# An antibody Fv against an actinomycete response regulator

The binder covers a mostly helical surface on a response regulator transcription factor from Actinomycetes, possibly a single domain of that protein. An N-terminal helix presents arginine alongside a run of hydrophobic side chains, and neighboring loops and a C-terminal stretch complete the site.

Target sequence: MTADVQVWIVDDRPAFRRVAAAMISVSAGFTVAGEAASGEDAVELIRTRFGDETGLILMDINMPGIGGIEATRRIRDRHPELAVVLMSTYDTSDLPEEVSQCGAAGYVHKEALTPQLLTRLWRDLSPPTAPFRFRTPPL

Starting Fv: VH: EVQLQESGAELVRPGTSVKMSCKAAGYTSFNQIIGWVKQRPGHGLEWIGDIILFFGDTNYNEKFKGKATLTADTSSSTAYMQLSSLTSEDSALYYCARISMRYGYTLAYWGQGTLVTVSA VL: DIVMTQSPASLSASVGETVTITCRASENVGNMLTWYQQKQGKSPQLLVYNATNLAEGVPSRFSGSGSGTQFSLKINSLQPEDFGSYYCQHDASDELTFGTGTKLEIK

Backbone model:
Amino acid sequence: MTADVQVWIVDDRPAFRRVAAAMISVSAGFTVAGEAASGEDAVELIRTRFGDETGLILMDINMPGIGGIEATRRIRDRHPELAVVLMSTYDTSDLPEEVSQCGAAGYVHKEALTPQLLTRLWRDLSPPTAPFRFRTPPL
Amino acid sequence: EVQLQESGAELVRPGTSVKMSCKAAGYTSFNQIIGWVKQRPGHGLEWIGDIILFFGDTNYNEKFKGKATLTADTSSSTAYMQLSSLTSEDSALYYCARISMRYGYTLAYWGQGTLVTVSA
Amino acid sequence: DIVMTQSPASLSASVGETVTITCRASENVGNMLTWYQQKQGKSPQLLVYNATNLAEGVPSRFSGSGSGTQFSLKINSLQPEDFGSYYCQHDASDELTFGTGTKLEIK
């Protein structure tokens, strides 16, 4: 029996974290491992709680403080085995260039997040054939 | 675009219950949230609670716990709100609204409201 | 929980004037503040999100500002269709409290 992918949800909005946690909880092969409300808290949470498990971080780009892109850089610097997928409401044509350059493995629109998308995303992240290798299509 | 269709006006007696519906017509996503809002004449807007349509997960304003019960029927994309133990203070216009995560946690699309009148 | 207080409760203004409505949060809500417009007899409509961003289709004469506990909605050069009620709302906690409301009337 294969252990579940451990998912960390990082977003400053309580309502989004609630929706994402509910979605992950019904997604076969995935478990909510933790949540954080900021980039700073995510960096600390991963530093203290991430172990040897298979992990995925869903990271909001737009948060006060260091934000999701800088949080991704810090996490990936110390944990190159963790997959980080950035999230926002941006259209793909409006994405900051740093999205593909910060060590994130991919990008999703928050509105597109579903159990089916999560499964497709994880399939495409494994094996890691390129640094940035998944994005949801433009709207 | 998603359009919200609310059930019709209700005239009910004190001490009874009423159940209203909010159907999300058009394309609906797995993570659609329907919020409920009360508006009395001379009062502003009051948030009652919300429900994640597909999962049935609910979140309530503490003031409305025990008064309002939110449910959903995923197969018909319909949210329901039941108000219990009705009094004259429950006479109000009740809106449902779809929360859009595109704009943060915001009530982006509103129904036309269901008027509830509690009369002896 | 977080209490949202709007000021003024009502105000009268003429077409062409500039008005400012304020919203105060009892606790820091960051930029998690939304403004709604409700015209007489109609459902509320989204006006400003994330404190400062105009919703799609909203005229540029509207602007939102502030963060933390103090927020403002400014309407430059009022038009006849701008009269109605305005509400703020936060989403910084599990209780999504609306502000007390501001009624904008034609003078």
């Amino acid at each position: 029996m294969t252990a579940d992918v451990q998912v960390w949800i990082v977003d400053d909005r309580p309502a989004f974290r609630r929706v994402a946690a509910a979605m992950i909880s019904v997604s076969a092969g995935f478990t909510v491992a933790g949540e954080a409300a900021s980039g700073e808290d995510a960096v600390e949470l991963i530093r203290t709680r991430f172990g040897d498990e298979t992990g995925l971080i869903l990271m909001d780009i737009n948060m006060p403080g260091i934000g999701g892109i800088e949080a991704t850089r810090r996490i990936r610097d110390r944990h190159p085995e963790l997959a980080v997928v950035l999230m926002s409401t941006y259209d793909t044509s409006d994405l900051p260039e740093e999205v593909s350059q910060c060590g994130a493995a991919g990008y999703v629109h928050k509105e597109a997040l579903t159990p089916q998308l999560l499964t497709r995303l994880w399939r495409d992240l494994s094996p890691p054939t390129a640094p940035f290798r998944f994005r949801t299509p433009p709207l | 675009e998603v359009q919200l269709q609310e059930s019709g006006a209700e005239l009910v007696r004190p001490g009874t219950s009423v159940k209203m519906s909010c159907k999300a017509a058009g394309y609906t996503s797995f993570n659609q949230i329907i919020g409920w809002v009360k508006q009395r004449p001379g009062h502003g807007l009051e948030w009652i609670g919300d429900i994640i349509l597909f999962f049935g997960d609910t979140n309530y304003n503490e003031k409305f716990k025990g008064k309002a019960t939110l449910t959903a029927d995923t197969s018909s994309s319909t949210a329901y709100m039941q108000l219990s133990s009705l009094t004259s203070e429950d006479s109000a216009l009740y809106y449902c609204a779809r929360i859009s995560m595109r704009y943060g946690y915001t009530l982006a699309y509103w129904g036309q409201g269901t008027l509830v009148t509690v009369s002896a | 929980d977080i209490v949202m207080t709007q000021s003024p409760a009502s105000l009268s203004a003429s077409v062409g004037e500039t008005v400012t409505i304020t919203c105060r949060a009892s606790e820091n809500v960051g930029n998690m503040l939304t403004w709604y417009q409700q015209k007489q007899g109609k459902s509320p409509q989204l006006l400003v999100y994330n404190a400062t961003n105009l919703a799609e289709g909203v005229p540029s004469r509207f602007s939102g500002s502030g963060s933390g506990t103090q927020f403002s909605l400014k309407i430059n050069s009022l038009q006849p269709e701008d009269f109605g009620s305005y509400y703020c709302q936060h989403d910084a906690s599990d209780e999504l409290t609306f502000g007390t409301g501001t009624k904008l009337e034609i003078k």

All structures and outcomes here come from computation, and none has been measured. H: and L: mark the binder's heavy and light chains, numbered sequentially along each, and residues without a prefix belong to the target.

At the start, H:D50 and H:D57 form salt bridges with R18. H:N31, H:I33 and H:I52 gather around V19, while H:F55 covers A22, M23 and V26. From CDR-H3, H:M101 meets F16 and H:Y105 meets A15. The light chain faces R13 through L:M32, L:N50 and L:D91. Each trial is compared with the working design, the best found up to that point.

## The two flanks of the site

Trial 1, H:F30M + L:S93P, scores far below the starting design. Methionine in CDR-H1 reaches T114 and P115 just as phenylalanine did, and proline in CDR-L3 sits closer against P14, although L:D91 loses its packing with R13. The contacts hardly explain so large a drop. A flexible chain may be a poor substitute for the ring, or proline may strain its loop.

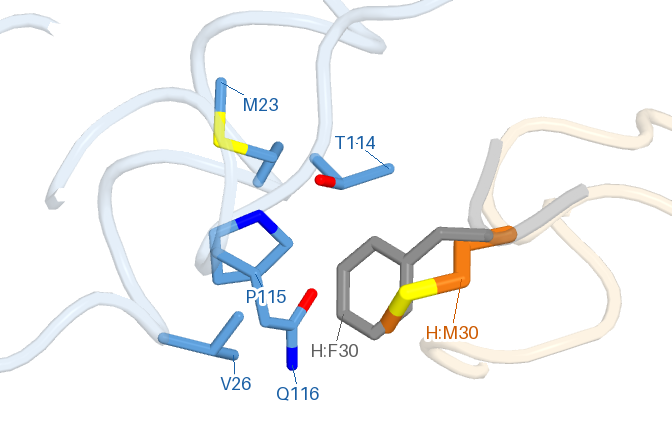
H:F30M beside M23, T114 and P115, with the old side chain in gray, the new one in orange and target residues in blue. Each close-up shows one of several predicted models, with close polar atoms joined by dashes; the discussion ignores those that don't recur across predictions.

With L:N50Y + L:S93N in trial 2, the modelled interaction gets much weaker. L:N50, in CDR-L2, hydrogen-bonds to R13, whereas tyrosine only rests against it. L:N31 picks up a bond to that arginine, L:D91 again loses its packing there, and L:N93 stays as remote from P14 as serine was. The lost L:N50 bond is a plausible cause, though it is not isolated.

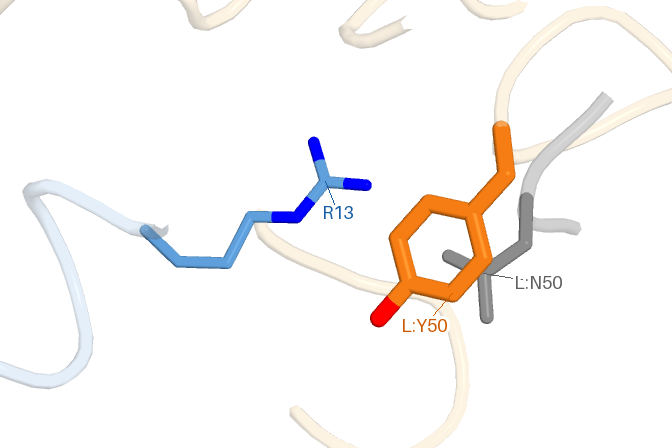
L:N50Y and the target's R13.

## CDR-H2 along the helix

Trial 3 brings H:I52T + H:F55Q and comes out about level in the prediction. Threonine gives up isoleucine's hold on R18 and only grazes V19, and glutamine retains just A22 from the hydrophobic patch. Meanwhile, H:S100 and the H:M101 backbone hydrogen-bond to E111, and H:R102 forms a salt bridge with the target's D91. These polar gains may offset the lost packing.

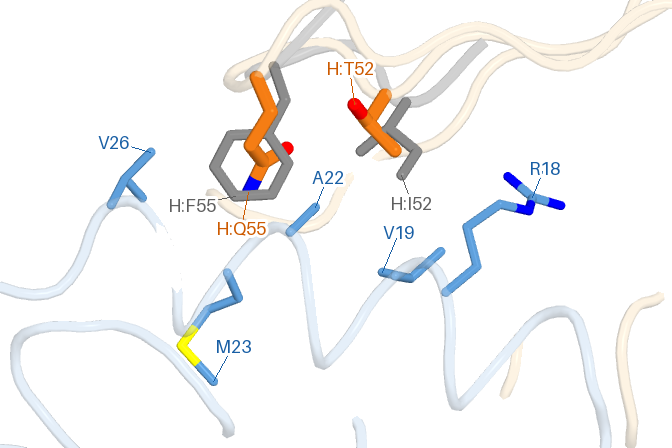
H:I52T + H:F55Q facing R18, V19, A22, M23 and V26.

H:F55M + H:N59Y, in trial 4, also leaves the score essentially unchanged. Methionine touches only M23, while tyrosine lies against R18, which H:N59 scarcely reached. R18 loses H:I52 and its salt bridge to H:D57 but pairs with L:D94. It seems this arginine can change partners, and the starting sequence remains the working design.

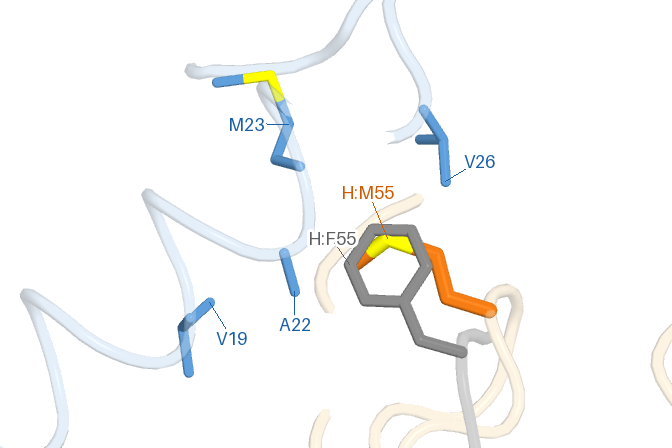
H:F55M near V19, A22, M23 and V26.

## CDR-H3 and the arginine region

Trial 5, H:M101F + L:D91N, comes out ahead in the prediction. Where methionine met only F16, phenylalanine also reaches V19 and E111, so a broad ring appears to fill this spot better. L:N91 gives up the salt bridge to R13 and sits at the fringe of the interface. R13 instead gains a hydrogen bond from the H:G104 backbone and contact with H:Y105, and the H:D57 backbone bonds to R18. Credit cannot be divided between the mutations, and both enter the working design.

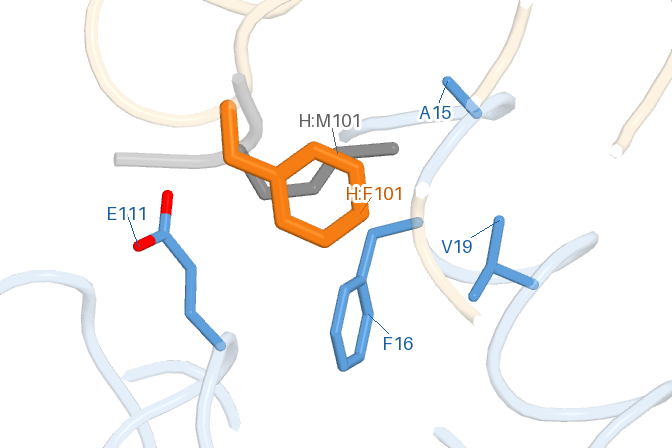
H:M101F among A15, F16, V19 and E111.

For H:D57R + L:S93R in trial 6, the model finds binding about as likely as before. H:R57 abandons the salt bridge and backbone bond to R18, lying against A22 and hydrogen-bonding to S25. L:R93 remains peripheral, and L:N31 loses a bond to R13. L:D94 again pairs with R18, which may be why the charge reversal is tolerated. Neither mutation is kept.

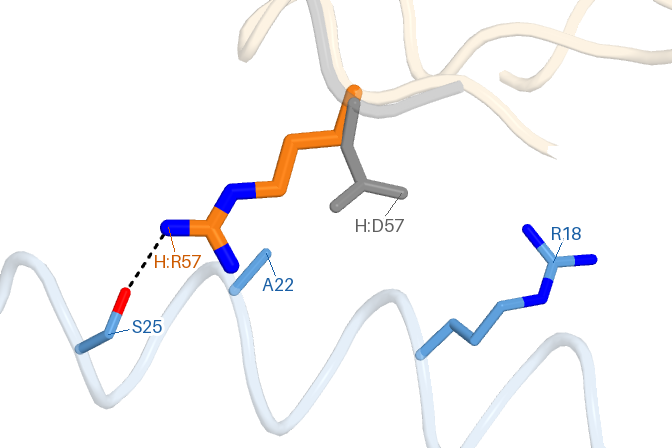
H:D57R with R18, A22 and S25.

In trial 7, L:N91R + L:S93G makes binding far less likely, by the model. The new arginine puts positive charge close to R18, where neutral asparagine had only skimmed R13 and P14. Glycine adds no contact, and both the L:N31 bond to R13 and the L:M32 contact with D12 disappear. Repulsion is the natural inference, although glycine could also loosen CDR-L3.

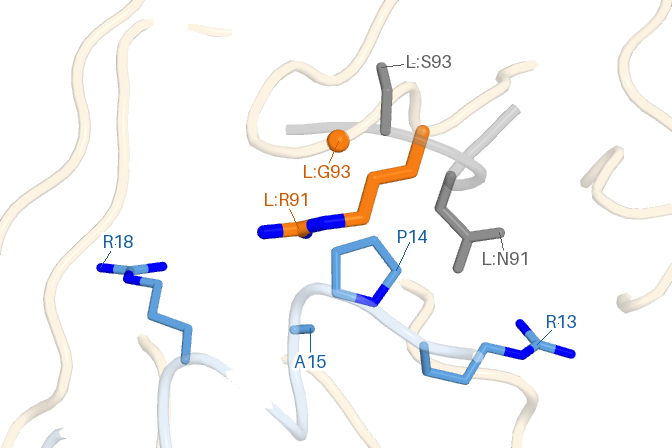
L:N91R + L:S93G near R13, P14, A15 and R18.

Trial 8, H:G104Y + L:M32Y, falls far behind in the prediction. H:Y104 keeps the backbone bond to R13 and adds side-chain contact, while L:Y32 retains methionine's contacts and adds a hydrogen bond to D12. Against that, the H:D57 backbone bond to R18 and the L:N31 bond to R13 are lost. The local gains are misleading, perhaps because the rings crowd this corner or because CDR-H3 needs glycine's backbone freedom.

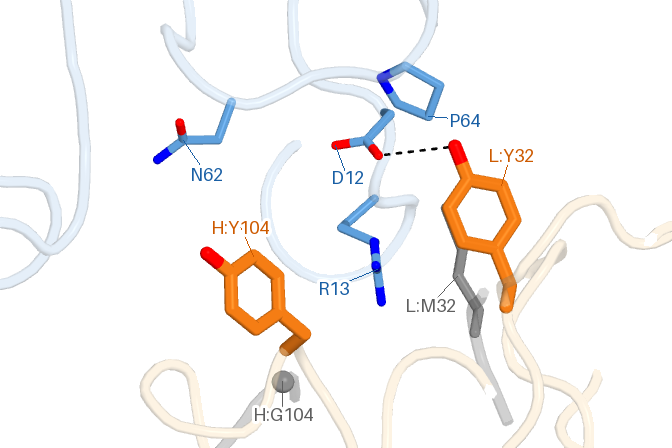
H:G104Y + L:M32Y around D12, R13, N62 and P64.

H:G104L + L:S93P, in trial 9, scores well below the working design. Leucine preserves the backbone bond to R13 without adding packing, proline settles against P14, and L:N31 lets go of R13. These small changes say little about the outcome. Both replacements of H:G104 fare badly, which fits a need for glycine, but L:S93P also appeared in trial 1 and could share the blame.

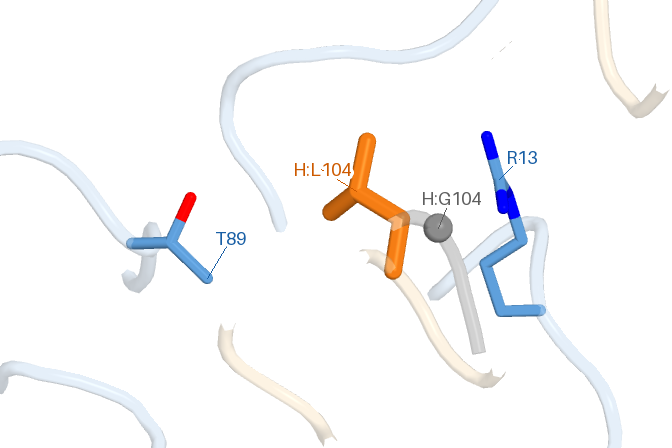
H:G104L beside R13 and T89.

Trial 10 combines H:R102H + L:N50W, and the modelled interaction weakens sharply. Histidine, like the arginine before it, makes only marginal contact with E111. Tryptophan replaces the L:N50 hydrogen bond with packing against R13, as tyrosine did. The H:G104 bond to R13 and a bond from H:Y105 to K110 also go, suggesting a wider disturbance of the polar network.

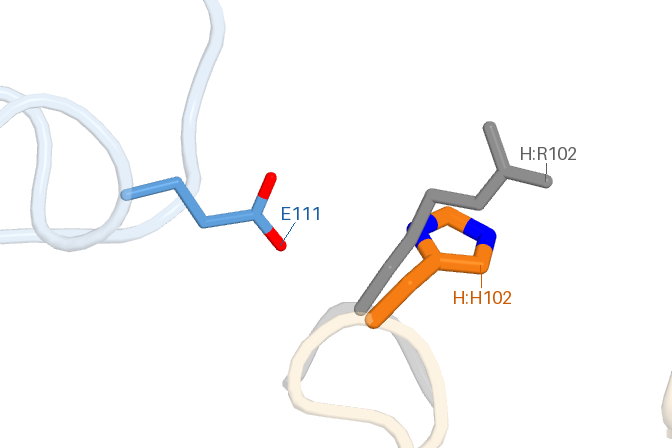
H:R102H next to E111.

## The heavy-chain side of the helix

H:D50L + H:D57Y puts trial 11 far behind in the prediction. Both aspartates lose their salt bridges to R18, with leucine finding no stable partner and tyrosine lying against A22. The binder shifts, gaining contacts that include a salt bridge from H:R98 to E111, while H:G104 and H:Y105 lose R13. Since trial 6 tolerated the loss of H:D57, suspicion falls on H:D50, or on removing both acids at once.

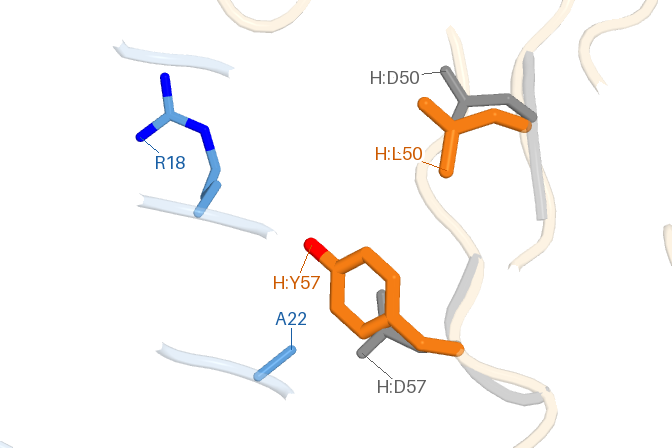
H:D50L + H:D57Y near R18 and A22, with the old binder laid onto the new pose.

By the model, trial 12, H:I51A + H:I52D, is much less likely to bind. No reliable arrangement of the complex emerges, so there are no new contacts to interpret. H:I52 had rested on R18 and V19, whereas H:I51 was hardly involved with the target. Threonine was tolerated at H:52, so a charge beside V19 may be the problem, or shortening H:I51 may unsettle CDR-H2.

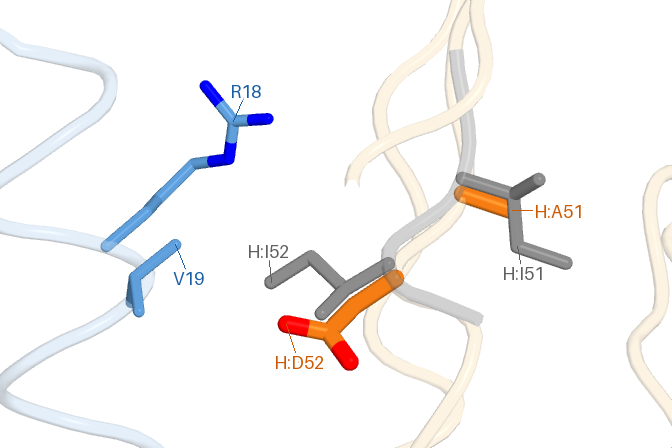
H:I51A + H:I52D with R18 and V19.

Trial 13, H:F55W + H:D57R, scores about the same as the working design. Tryptophan covers A22, M23 and V26 and extends to P115, while arginine trades the R18 interactions for contact with A22. H:N31 gains contact with V19 and a bond to the L113 backbone, and H:F101 reaches K110. The wider coverage brings no net predicted benefit, so the pair is set aside.

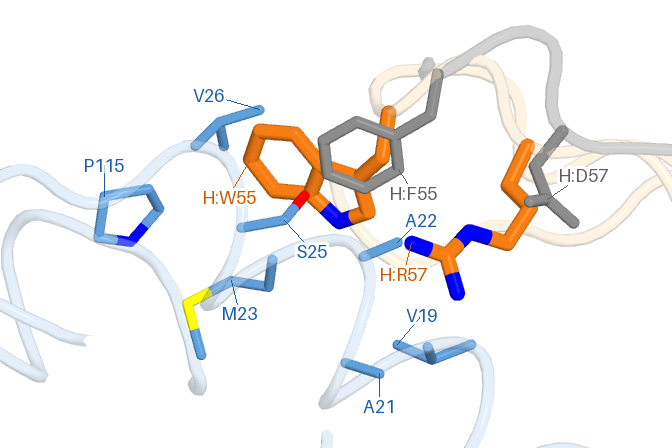
H:F55W + H:D57R along V19, A22, M23, S25, V26 and P115.

With H:F30Y + L:N50V, trial 14 comes out behind in the prediction. Tyrosine touches P115 as well as T114, but valine cannot hydrogen-bond through its side chain and only brushes R13. The H:G104 bond to R13 is lost too. Aromatic and aliphatic replacements of L:N50 now all accompany a decline, which points to its amide, though each came with another mutation.

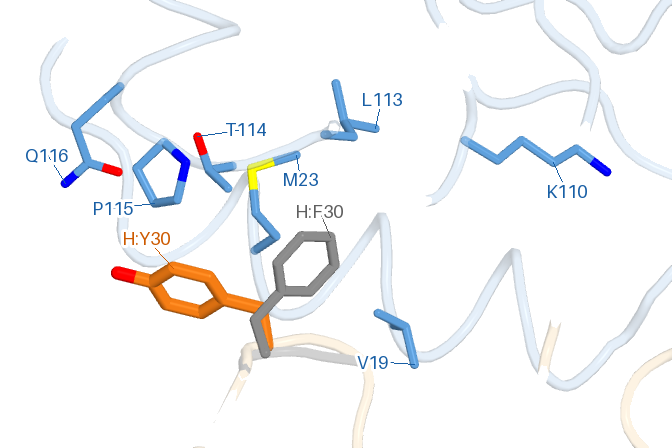
H:F30Y near M23, L113, T114 and P115.

In trial 15, H:F55L + H:D57N makes the modelled interaction stronger. Leucine keeps A22 and M23 but releases V26, and asparagine leaves R18 for a slight touch on A22. H:I52 loses R18 and L:N31 loses R13, while H:N31 gains V19 and the L113 backbone and H:F101 reaches K110. Those gains also appeared in trial 13 without benefit, so they cannot fully explain the result. The leucine and asparagine may simply sit more comfortably against the helix, and both join the working design.

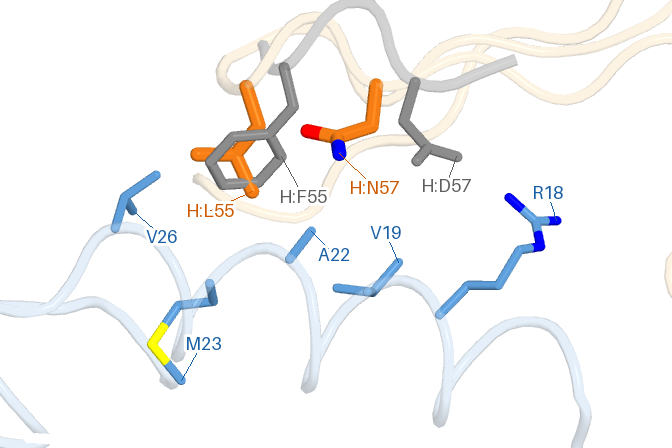
H:F55L + H:D57N facing R18, V19, A22, M23 and V26.

## The region between F16 and E111

Trial 16, H:D50Q + H:F101D, scores far below the updated working design. Glutamine loses the salt bridge and scarcely reaches R18. Aspartate gives up the ring's contacts with F16 and K110 and places negative charge beside E111. The bonds from H:N31 to L113 and from H:G104 to R13 also vanish. Either the lost ion pair or the new repulsion could account for the drop.

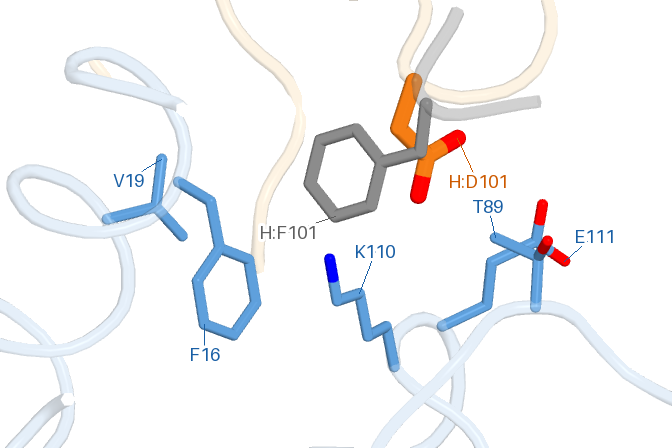
H:F101D among F16, V19, K110 and E111.

H:F101N + H:Y105W, in trial 17, is less likely to bind, by the model. Asparagine retains only E111, losing F16 and K110. Tryptophan keeps tyrosine's contacts with R13, A15 and F16 and adds V19, but loses the hydrogen bond to K110. Even without a repulsive charge, a small polar residue at H:101 seems a poor match, although H:Y105W may contribute.

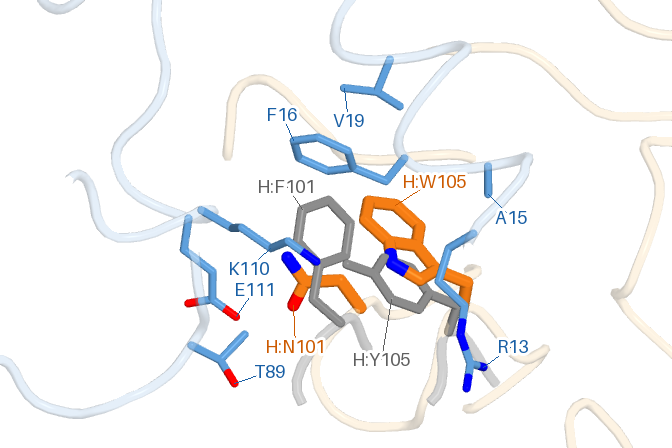
H:F101N + H:Y105W with R13, A15, F16, V19, K110 and E111.

## What the target wants from a binder

The best design is that of trial 15, carrying H:F55L + H:D57N + H:M101F + L:D91N. It scores far above the start, and its interface is predicted with confidence.

Final Fv: VH: EVQLQESGAELVRPGTSVKMSCKAAGYTSFNQIIGWVKQRPGHGLEWIGDIILFLGNTNYNEKFKGKATLTADTSSSTAYMQLSSLTSEDSALYYCARISFRYGYTLAYWGQGTLVTVSA VL: DIVMTQSPASLSASVGETVTITCRASENVGNMLTWYQQKQGKSPQLLVYNATNLAEGVPSRFSGSGSGTQFSLKINSLQPEDFGSYYCQHNASDELTFGTGTKLEIK

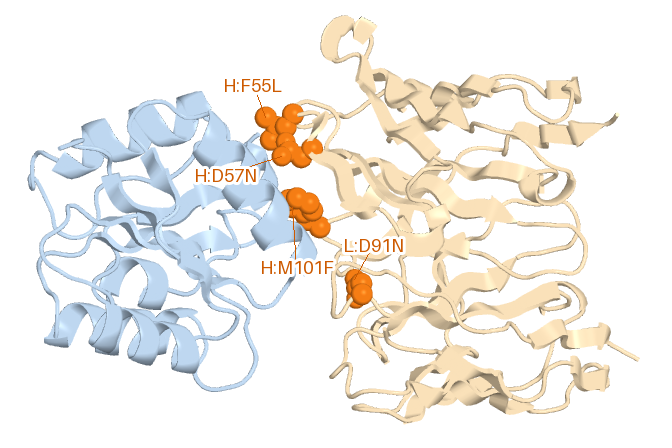
The final complex, with the target in pale blue, the binder in pale orange and side chains that differ from the start as orange spheres.

Because mutations came in pairs, preferences at single positions are inferences. The predictions favor an aromatic center, with H:F101 against F16, K110 and E111, and H:Y105 against R13, A15 and F16, bonding to K110. Hydrophobic side chains cover the helix, with H:I33 and H:I52 at V19, H:L55 at A22 and M23, and H:F30 at M23, T114 and P115. H:55 accepts varied side chains, and extra bulk there shows no advantage. At the edge, H:Y27 bonds to E111 and H:N31 to the K110 and L113 backbone.

The arginines are best served by well-placed polar partners. For R18, the predictions favor keeping the acid at H:D50, supported in the final model by L:D94. For R13, they favor the L:N50 amide and the backbone of H:G104, with L:M32 alongside. Not every salt bridge is needed, since the best design has asparagine at both H:57 and L:91.

The predictions argue against positive charge at L:91, an acid at H:52, small polar residues at H:101, bulk at H:104, proline at L:93, and trading the polar groups of H:D50 or L:N50 for hydrophobic ones.